# Nanobody designs against an L,D-TPase catalytic domain-containing protein

Target, from an Acidobacteriota bacterium: MVMTRYERRQLKWIKVSEPIPVVVGRTGMAWDPGLRREHADRYPGPIKHEGDGRSPAGVFQLKRGTFGFATELPGSRFYMPLTSTIECVDDPDSRYYGRIVDRASVDHMDWKSSEKMSSIPQYRWGVVVNYNMDQPVRGDGSCVFLHEWSGPANGTAGCTAISPHDIEDLVRWVDGEGRAVLVQLPKREYQRFRIHWQLPALD

Starting nanobody, numbered sequentially along its chain: EVQLVESGGGLVQPGGSLRLSCAASGGSISNSFLGWFRQAPGKEREFVAAIHVFLGITAYADSVKGRFTISADNSKNTAYLQMNSLKPEDTAVYYCAKAKDDDSDDWGQGTLVTVSS

In silico complex, binder last:
């Protein structure tokens, strides 16, 4: 699986990167529930839920920021350094479900599970994927990121992962653009939807 | 073929505001790039702003960033350009354009905006 970056110049796409290798969830991809009416009915396949080991298929804004272990990223507006109290809440019963919170700033902790992000080595560089975050649906999935892989053959629990070099480049590019969008689809579905969604042509 | 009709142009003082509309018929704008362009007398047409509602993408020319905002109302099949802090150099005919699948665009007839002291 590959990722390629494009910039929209007026009404045309301009390719701004070479394709880079990507790993997804170890069980593959699953549809964002919000797209099922338009596309899932025509493409038999799983719908994403919490704990499914699948990366979300769909269109996702990269508007929630970037993160990592460095204490700062000079010139950045979107970078969040991961301290020991930063958690991503994956408990569907919490009012903080799917949110990245600083435990030290929360009045009443109501979750029984979370990702303690600074303790996860692959989060040295990362980008928040806006999946199920605007109006979270309990159990549909949480804590979806772009981050560094543990190896080019090692599938994730549901995030999308790339090489250490490539994730750092991506973090800097997303921060510079401010409003990047991830279109993540199997190749067949990308080609089927390309014209209707006016996506870039693949080589 | 999609028909695009611009409206909302007029005469305004420097520092003032206008809102342009681009009403589309014969096709939806929700899955397409729609853009605003402008052409001042004796100059080439230049890009102003673009939107793709489904993909969540907006783009602006540097000359208008922070002053202009593009938006859309899918229920009315209409895109808007909110123009604030207008300057005399913003004087132009403003065109709405919708990207098609085949390297061509559908264009509106234009609406005149005059910014003069």
């Amino acid at each position: 699986m590959v990722m390629t970056r494009y910039e929209r110049r007026q009404l045309k796409w301009i390719k701004v990167s070479e394709p880079i290798p990507v790993v997804v969830g170890r069980t593959g991809m699953a549809w964002d529930p919000g797209l099922r009416r338009e596309h899932a009915d025509r493409y038999p396949g799983p719908i994403k839920h919490e704990g499914d080991g699948r990366s979300p298929a769909g269109v996702f804004q990269l508007k929630r920021g970037t993160f990592g272990f460095a204490t700062e990223l000079p010139g950045s507006r979107f970078y969040m350094p991961l301290t020991s109290t930063i958690e991503c809440v994956d408990d569907p019963d919490s009012r903080y479900y799917g949110r990245i919170v600083d435990r030290a700033s929360v009045d009443h902790m109501d979750w029984k599970s979370s990702e303690k992000m600074s303790s996860i080595p692959q989060y040295r560089w990362g980008v928040v994927v806006n999946y199920n975050m605007d109006q979270p649906v309990r159990g549909d999935g949480s804590c979806v990121f772009l981050h560094e892989w543990s190896g080019p053959a090692n599938g994730t629990a549901g995030c999308t992962a790339i090489s250490p070099h490539d994730i750092e480049d991506l973090v800097r590019w997303v921060d510079g653009e401010g409003r990047a969008v991830l279109v993540q689809l199997p190749k067949r579905e990308y080609q089927r939807f390309r014209i209707h969604w006016q996506l870039p042509a693949l080589d | 073929e999609v028909q695009l009709v611009e409206s909302g142009g007029g005469l305004v003082q420097p520092g003032g505001s206008l809102r342009l509309s681009c009403a589309a018929s014969g096709g939806s704008i929700s899955n397409s790039f729609l853009g605003w362009f402008r052409q001042a007398p004796g100059k080439e047409r230049e890009f102003v702003a673009a939107i793709h509602v489904f993909l969540g993408i907006t783009a602006y020319a540097d000359s208008v960033k922070g002053r202009f905002t593009i938006s859309a109302d899918n229920s009315k099949n209409t895109a808007y350009l909110q123009m604030n802090s207008l300057k005399p150099e913003d004087t132009a005919v403003y065109y709405c354009a919708k990207a098609k699948d085949d390297d061509s665009d559908d264009w509106g007839q234009g609406t005149l905006v005059t910014v003069s002291s």

All structures here are predicted, and every binding outcome is computed from them rather than measured.

## 1. N31Y, A59W, D105V

Carrying these swaps, the binder improves on the start in predicted binding and becomes the working design. In CDR1, Y31 rests against target H196 and W197, which asparagine only grazed. In CDR2, W59 newly reaches target R8 and Q10, hydrogen-bonding to the Q10 backbone. In CDR3, V105 replaces a charge beside target L11 with nonpolar contact. Any of these could contribute.

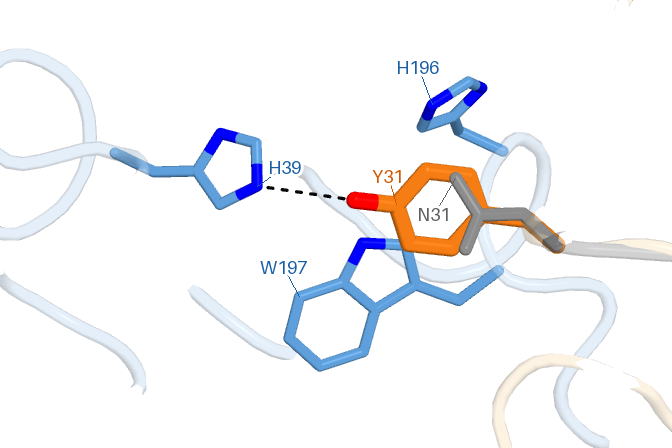
N31Y (old side chain gray, new orange) beside target H39, H196 and W197 (blue). Each close-up shows one of several predicted models, with close polar atoms joined by dashes; the text counts only contacts that most of the models share.

## 2. L55P

L55P is likely to be very detrimental to binding relative to the working design. The CDR2 leucine nestles among target W13, V59, V181 and L199, and its backbone hydrogen-bonds to target Q61. Proline retains only V59, probably because its short ring cannot fill this hydrophobic patch.

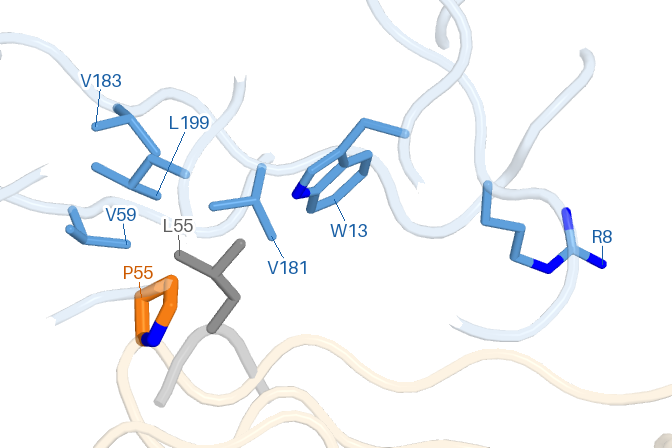
L55P with target W13, V59, V181 and L199.

## 3. L55E, G56A

With both CDR2 swaps, the binder is predicted to bind far more weakly than the working design. No reliable pose emerges, so contacts cannot explain the result. Burying glutamate in the target's hydrophobic patch is plausibly costly, though alanine's share is unknown.

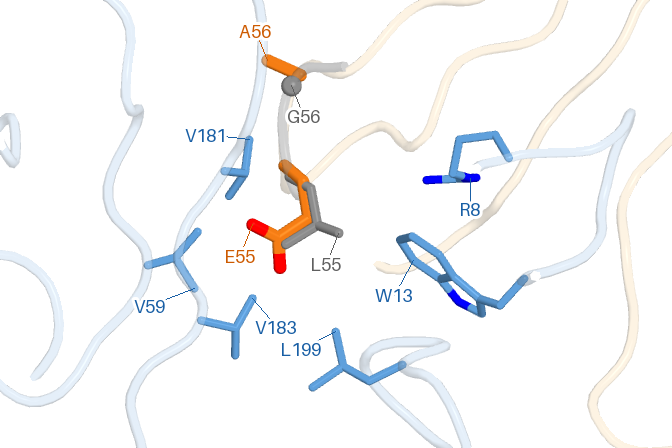
L55E and G56A, overlaid on the earlier pose, with target W13, V59, V181 and L199.

## 4. H52I

Assuming the binder acquires H52I, the modelled complex is much less stable. The CDR2 histidine hydrogen-bonds to the backbone of target W197 and Q198. Isoleucine touches target W13 and Q198 but cannot make those bonds, and binder F33 loses its own bond to Q198. Nonpolar contact seems a poor substitute here.

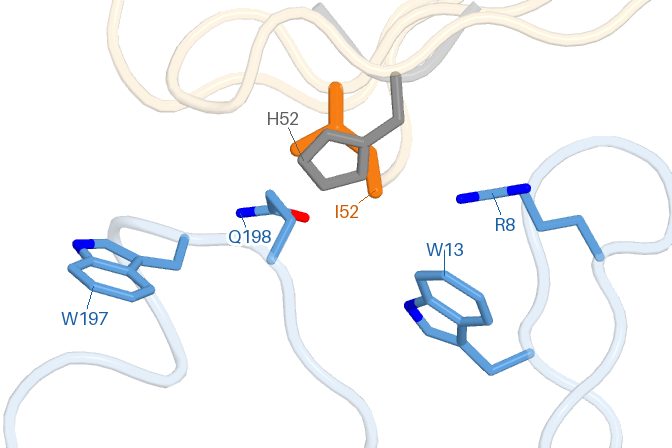
H52I with target W13, W197 and Q198.

## 5. F54Q

If F54Q goes ahead, the working design is expected to remain the better binder by far. Phenylalanine in CDR2 spans target V59 and W197, while polar glutamine keeps only W197. Binder L55 also loses target W13, suggesting that a hydrophobic residue at 54 helps seat the loop.

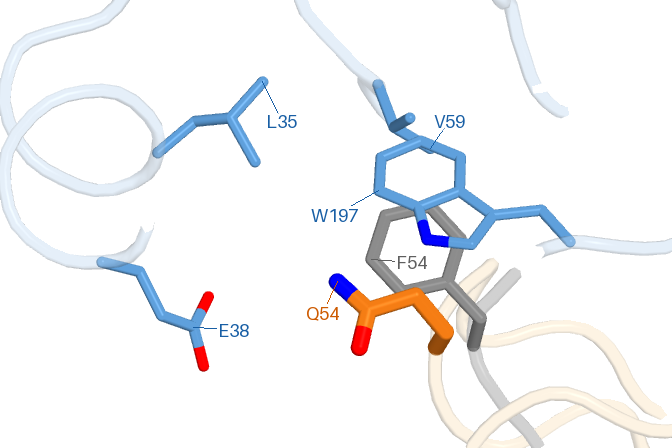
F54Q with target V59 and W197.

## 6. L34F, F54Y, L55F

These swaps give much looser predicted binding than the working design. Binder position 34 still only brushes target L11. Y54 adds contact with target E38, and F55 trades target W13 for V183. Hydrogen bonds from binder H52 to target Q198 and binder W59 to target Q10 disappear. Extra bulk may shift CDR2, but no swap is isolated.

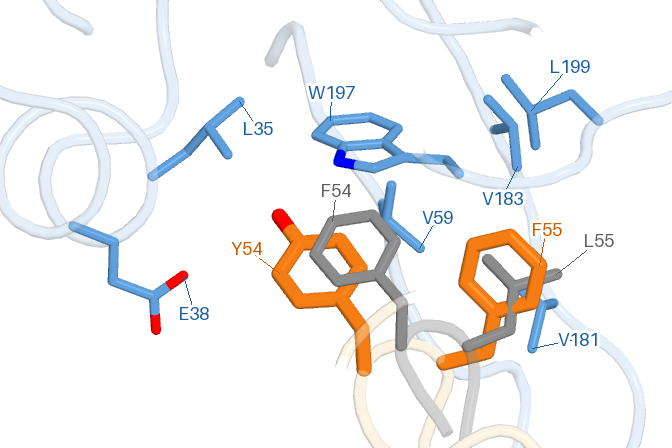
L55F and F54Y with target E38, V59, V183 and W197.

## 7. S32L, G56R

Carrying this pair, the binder surpasses the working design in predicted binding and replaces it. Local contacts do not explain why: L32 in CDR1 still only skims target Q198, as R56 in CDR2 does target Q61. Elsewhere, binder F33 gains target K12, and binder D101 leaves target I195 for a salt bridge with R194, so the effect may be indirect.

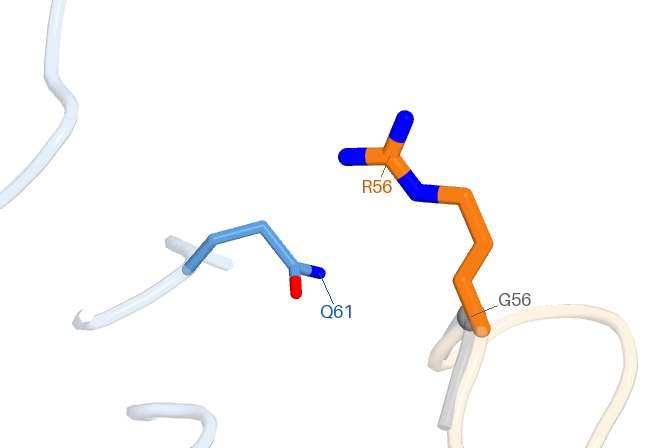
G56R beside target Q61.

## 8. I57E, D103W

Together, these swaps are likely to harm binding greatly relative to the working design. E57 in CDR2 forms a salt bridge with target R8 but places charge beside target V181. W103 in CDR3 gives up aspartate's contact with target K12, and the bridge from binder D101 to target R194 breaks. The new charge pair apparently cannot offset these costs.

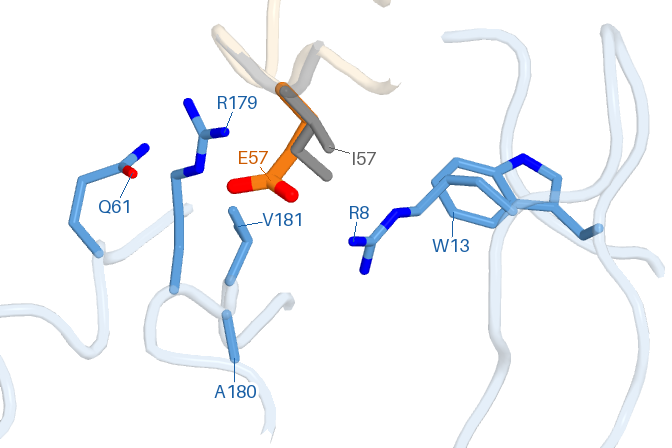
I57E with target R8 and V181.

## 9. Y31T, F54L, I57L

This binder is predicted to bind about as strongly as the working design, which stays. T31 keeps target H196 and W197, adding a hydrogen bond to the H196 backbone. L54 still spans target V59 and W197, while L57 holds target V181 but loses R8. Aromatic rings at 31 and 54 seem dispensable, although gains and losses could be cancelling.

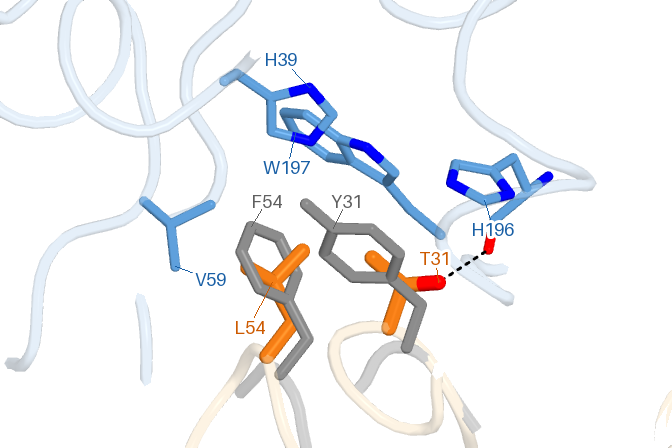
Y31T and F54L with target V59, H196 and W197.

## 10. Y31S, D101E, D103H

Should the binder acquire these swaps, the modelled complex becomes far less stable. S31 makes the same contacts as threonine did. In CDR3, the longer E101 lies against target I195 instead of pairing with R194, and H103 largely withdraws from target K12. Weaker engagement of these basic residues is a plausible cause.

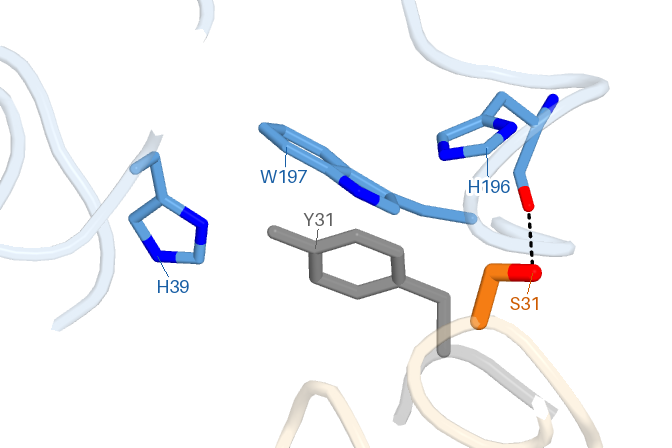
Y31S with target H39, H196 and W197.

## 11. G35A, T58A

If these swaps go ahead, the working design is expected to bind far better. Binder A35 presses against target L11, A58 loses threonine's faint contact with target R8, and binder F33 stops leaning on target K12 and Q198. The added methyl at 35 may crowd the interface, though position 58 could also matter.

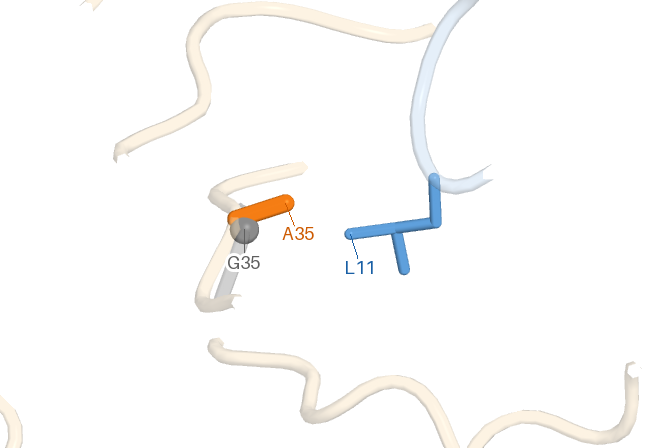
G35A beside target L11.

## 12. F33M

F33M gives tighter predicted binding than the working design and is carried forward. This CDR1 methionine keeps target L11, W13 and the backbone hydrogen bond to Q198, while shedding the ring's contacts with target K12 and Q198. Lost contacts alone do not explain a gain; a flexible, unbranched chain may simply fit better.

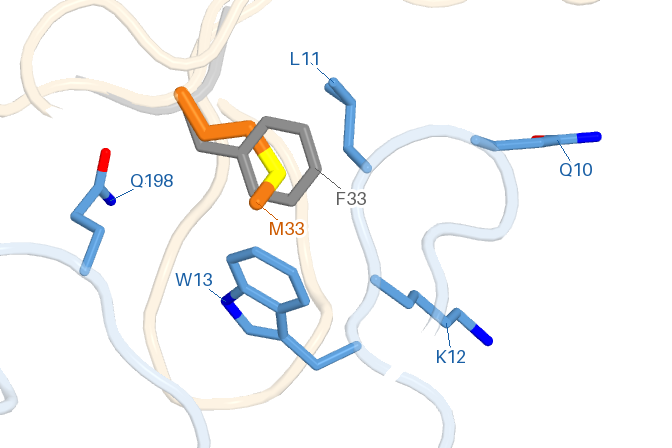
F33M with target L11, K12, W13 and Q198.

## 13. L32E, D101F

Carrying this pair, the binder has weaker predicted binding than the working design. E32 gains a hydrogen bond to target Q198, but binder M33 loses its own. F101 exchanges the salt bridge with target R194 for contact with I195, and binder D103 leaves target K12. Either exchange could be responsible.

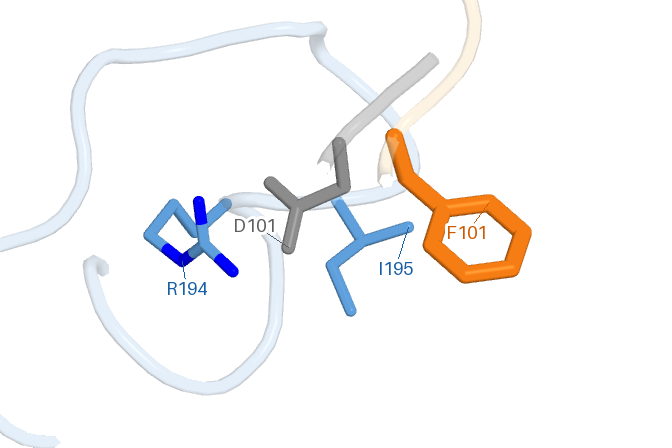
D101F with target R194 and I195.

## 14. Y31G, M33L

These CDR1 swaps are likely to be strongly detrimental relative to the working design. Glycine loses tyrosine's hydrogen bond to target H39 and most of its contact with target H196 and W197. L33 keeps target L11 and the Q198 bond but trades W13 for R8. Both plausibly leave the target's aromatic residues less covered.

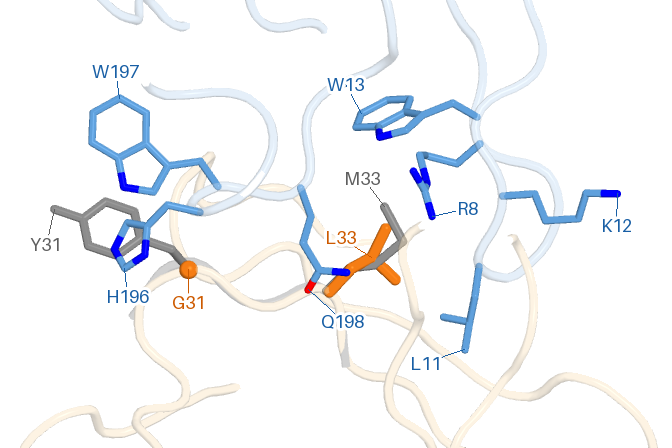
M33L and Y31G with target R8, W13, H196 and W197.

## 15. G35S, H52L, I57L

This binder is predicted to bind far more weakly than the working design. Its pose is too uncertain to interpret. Leucine at 52, like isoleucine, cannot supply histidine's hydrogen bonds and is a likely suspect, as is the added side chain at 35. I57L appeared earlier without an overall loss.

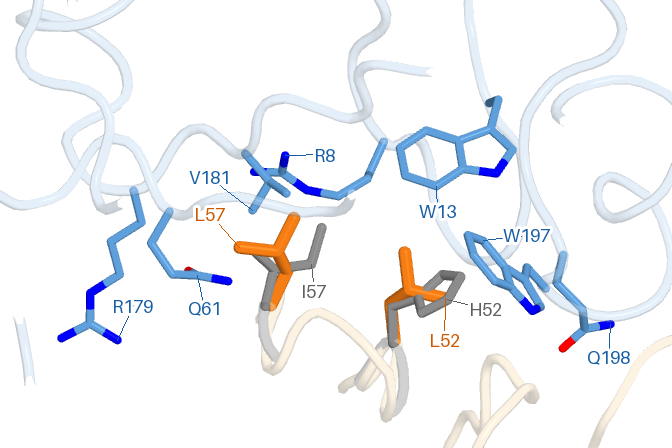
I57L and H52L, overlaid on the earlier pose, with target R8, V181, W197 and Q198.

## 16. V105L

Assuming the binder acquires V105L, the modelled complex is about as stable as before, so valine stays. Both side chains sit against target L11, suggesting that either aliphatic residue suits this CDR3 position.

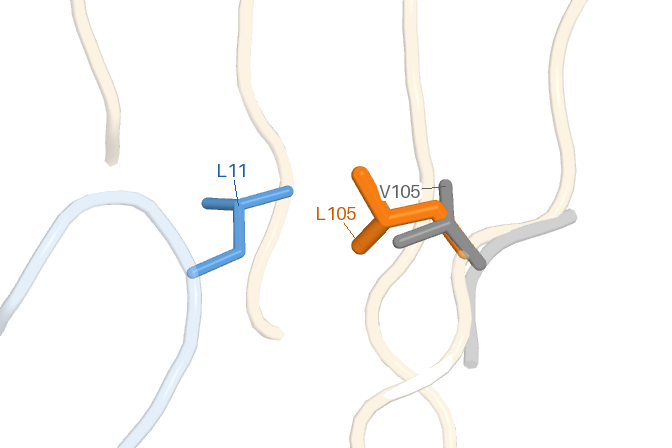
V105L beside target L11.

The best overall is design 12, carrying N31Y, S32L, F33M, G56R, A59W and D105V. Its interface is confidently modelled, and its predicted binding is far better than the start's.

Final sequence: EVQLVESGGGLVQPGGSLRLSCAASGGSISYLMLGWFRQAPGKEREFVAAIHVFLRITWYADSVKGRFTISADNSKNTAYLQMNSLKPEDTAVYYCAKAKDDDSVDWGQGTLVTVSS

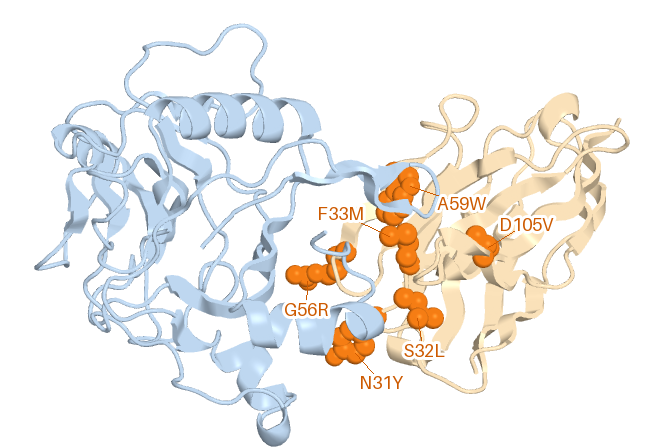
The final complex, with the target pale blue, the binder pale orange and side chains changed from the start as orange spheres.

The predictions favor a hydrophobic CDR2 tip: leucine at binder 55 for target W13, V59, V181 and L199, and phenylalanine or perhaps leucine at 54 for target V59 and W197. They favor histidine at 52 for the target's W197 and Q198 backbone, and methionine over phenylalanine at 33.

With less certainty, they favor tyrosine or threonine at binder 31 against target H196 and W197, tryptophan at 59 against target R8 and Q10, and valine or leucine at 105 against target L11. Aspartates at 101 and 103 appear to suit target R194 and K12. Binder framework residues F37 and F47 also meet target Q10, but are never varied.

The clearest swaps to avoid, by prediction, are H52I, F54Q and L55P. Charge at binder 55 or 57, larger residues at 54 and 55, glycine at 31 and any side chain at 35 are also suspect, though tried only in combinations.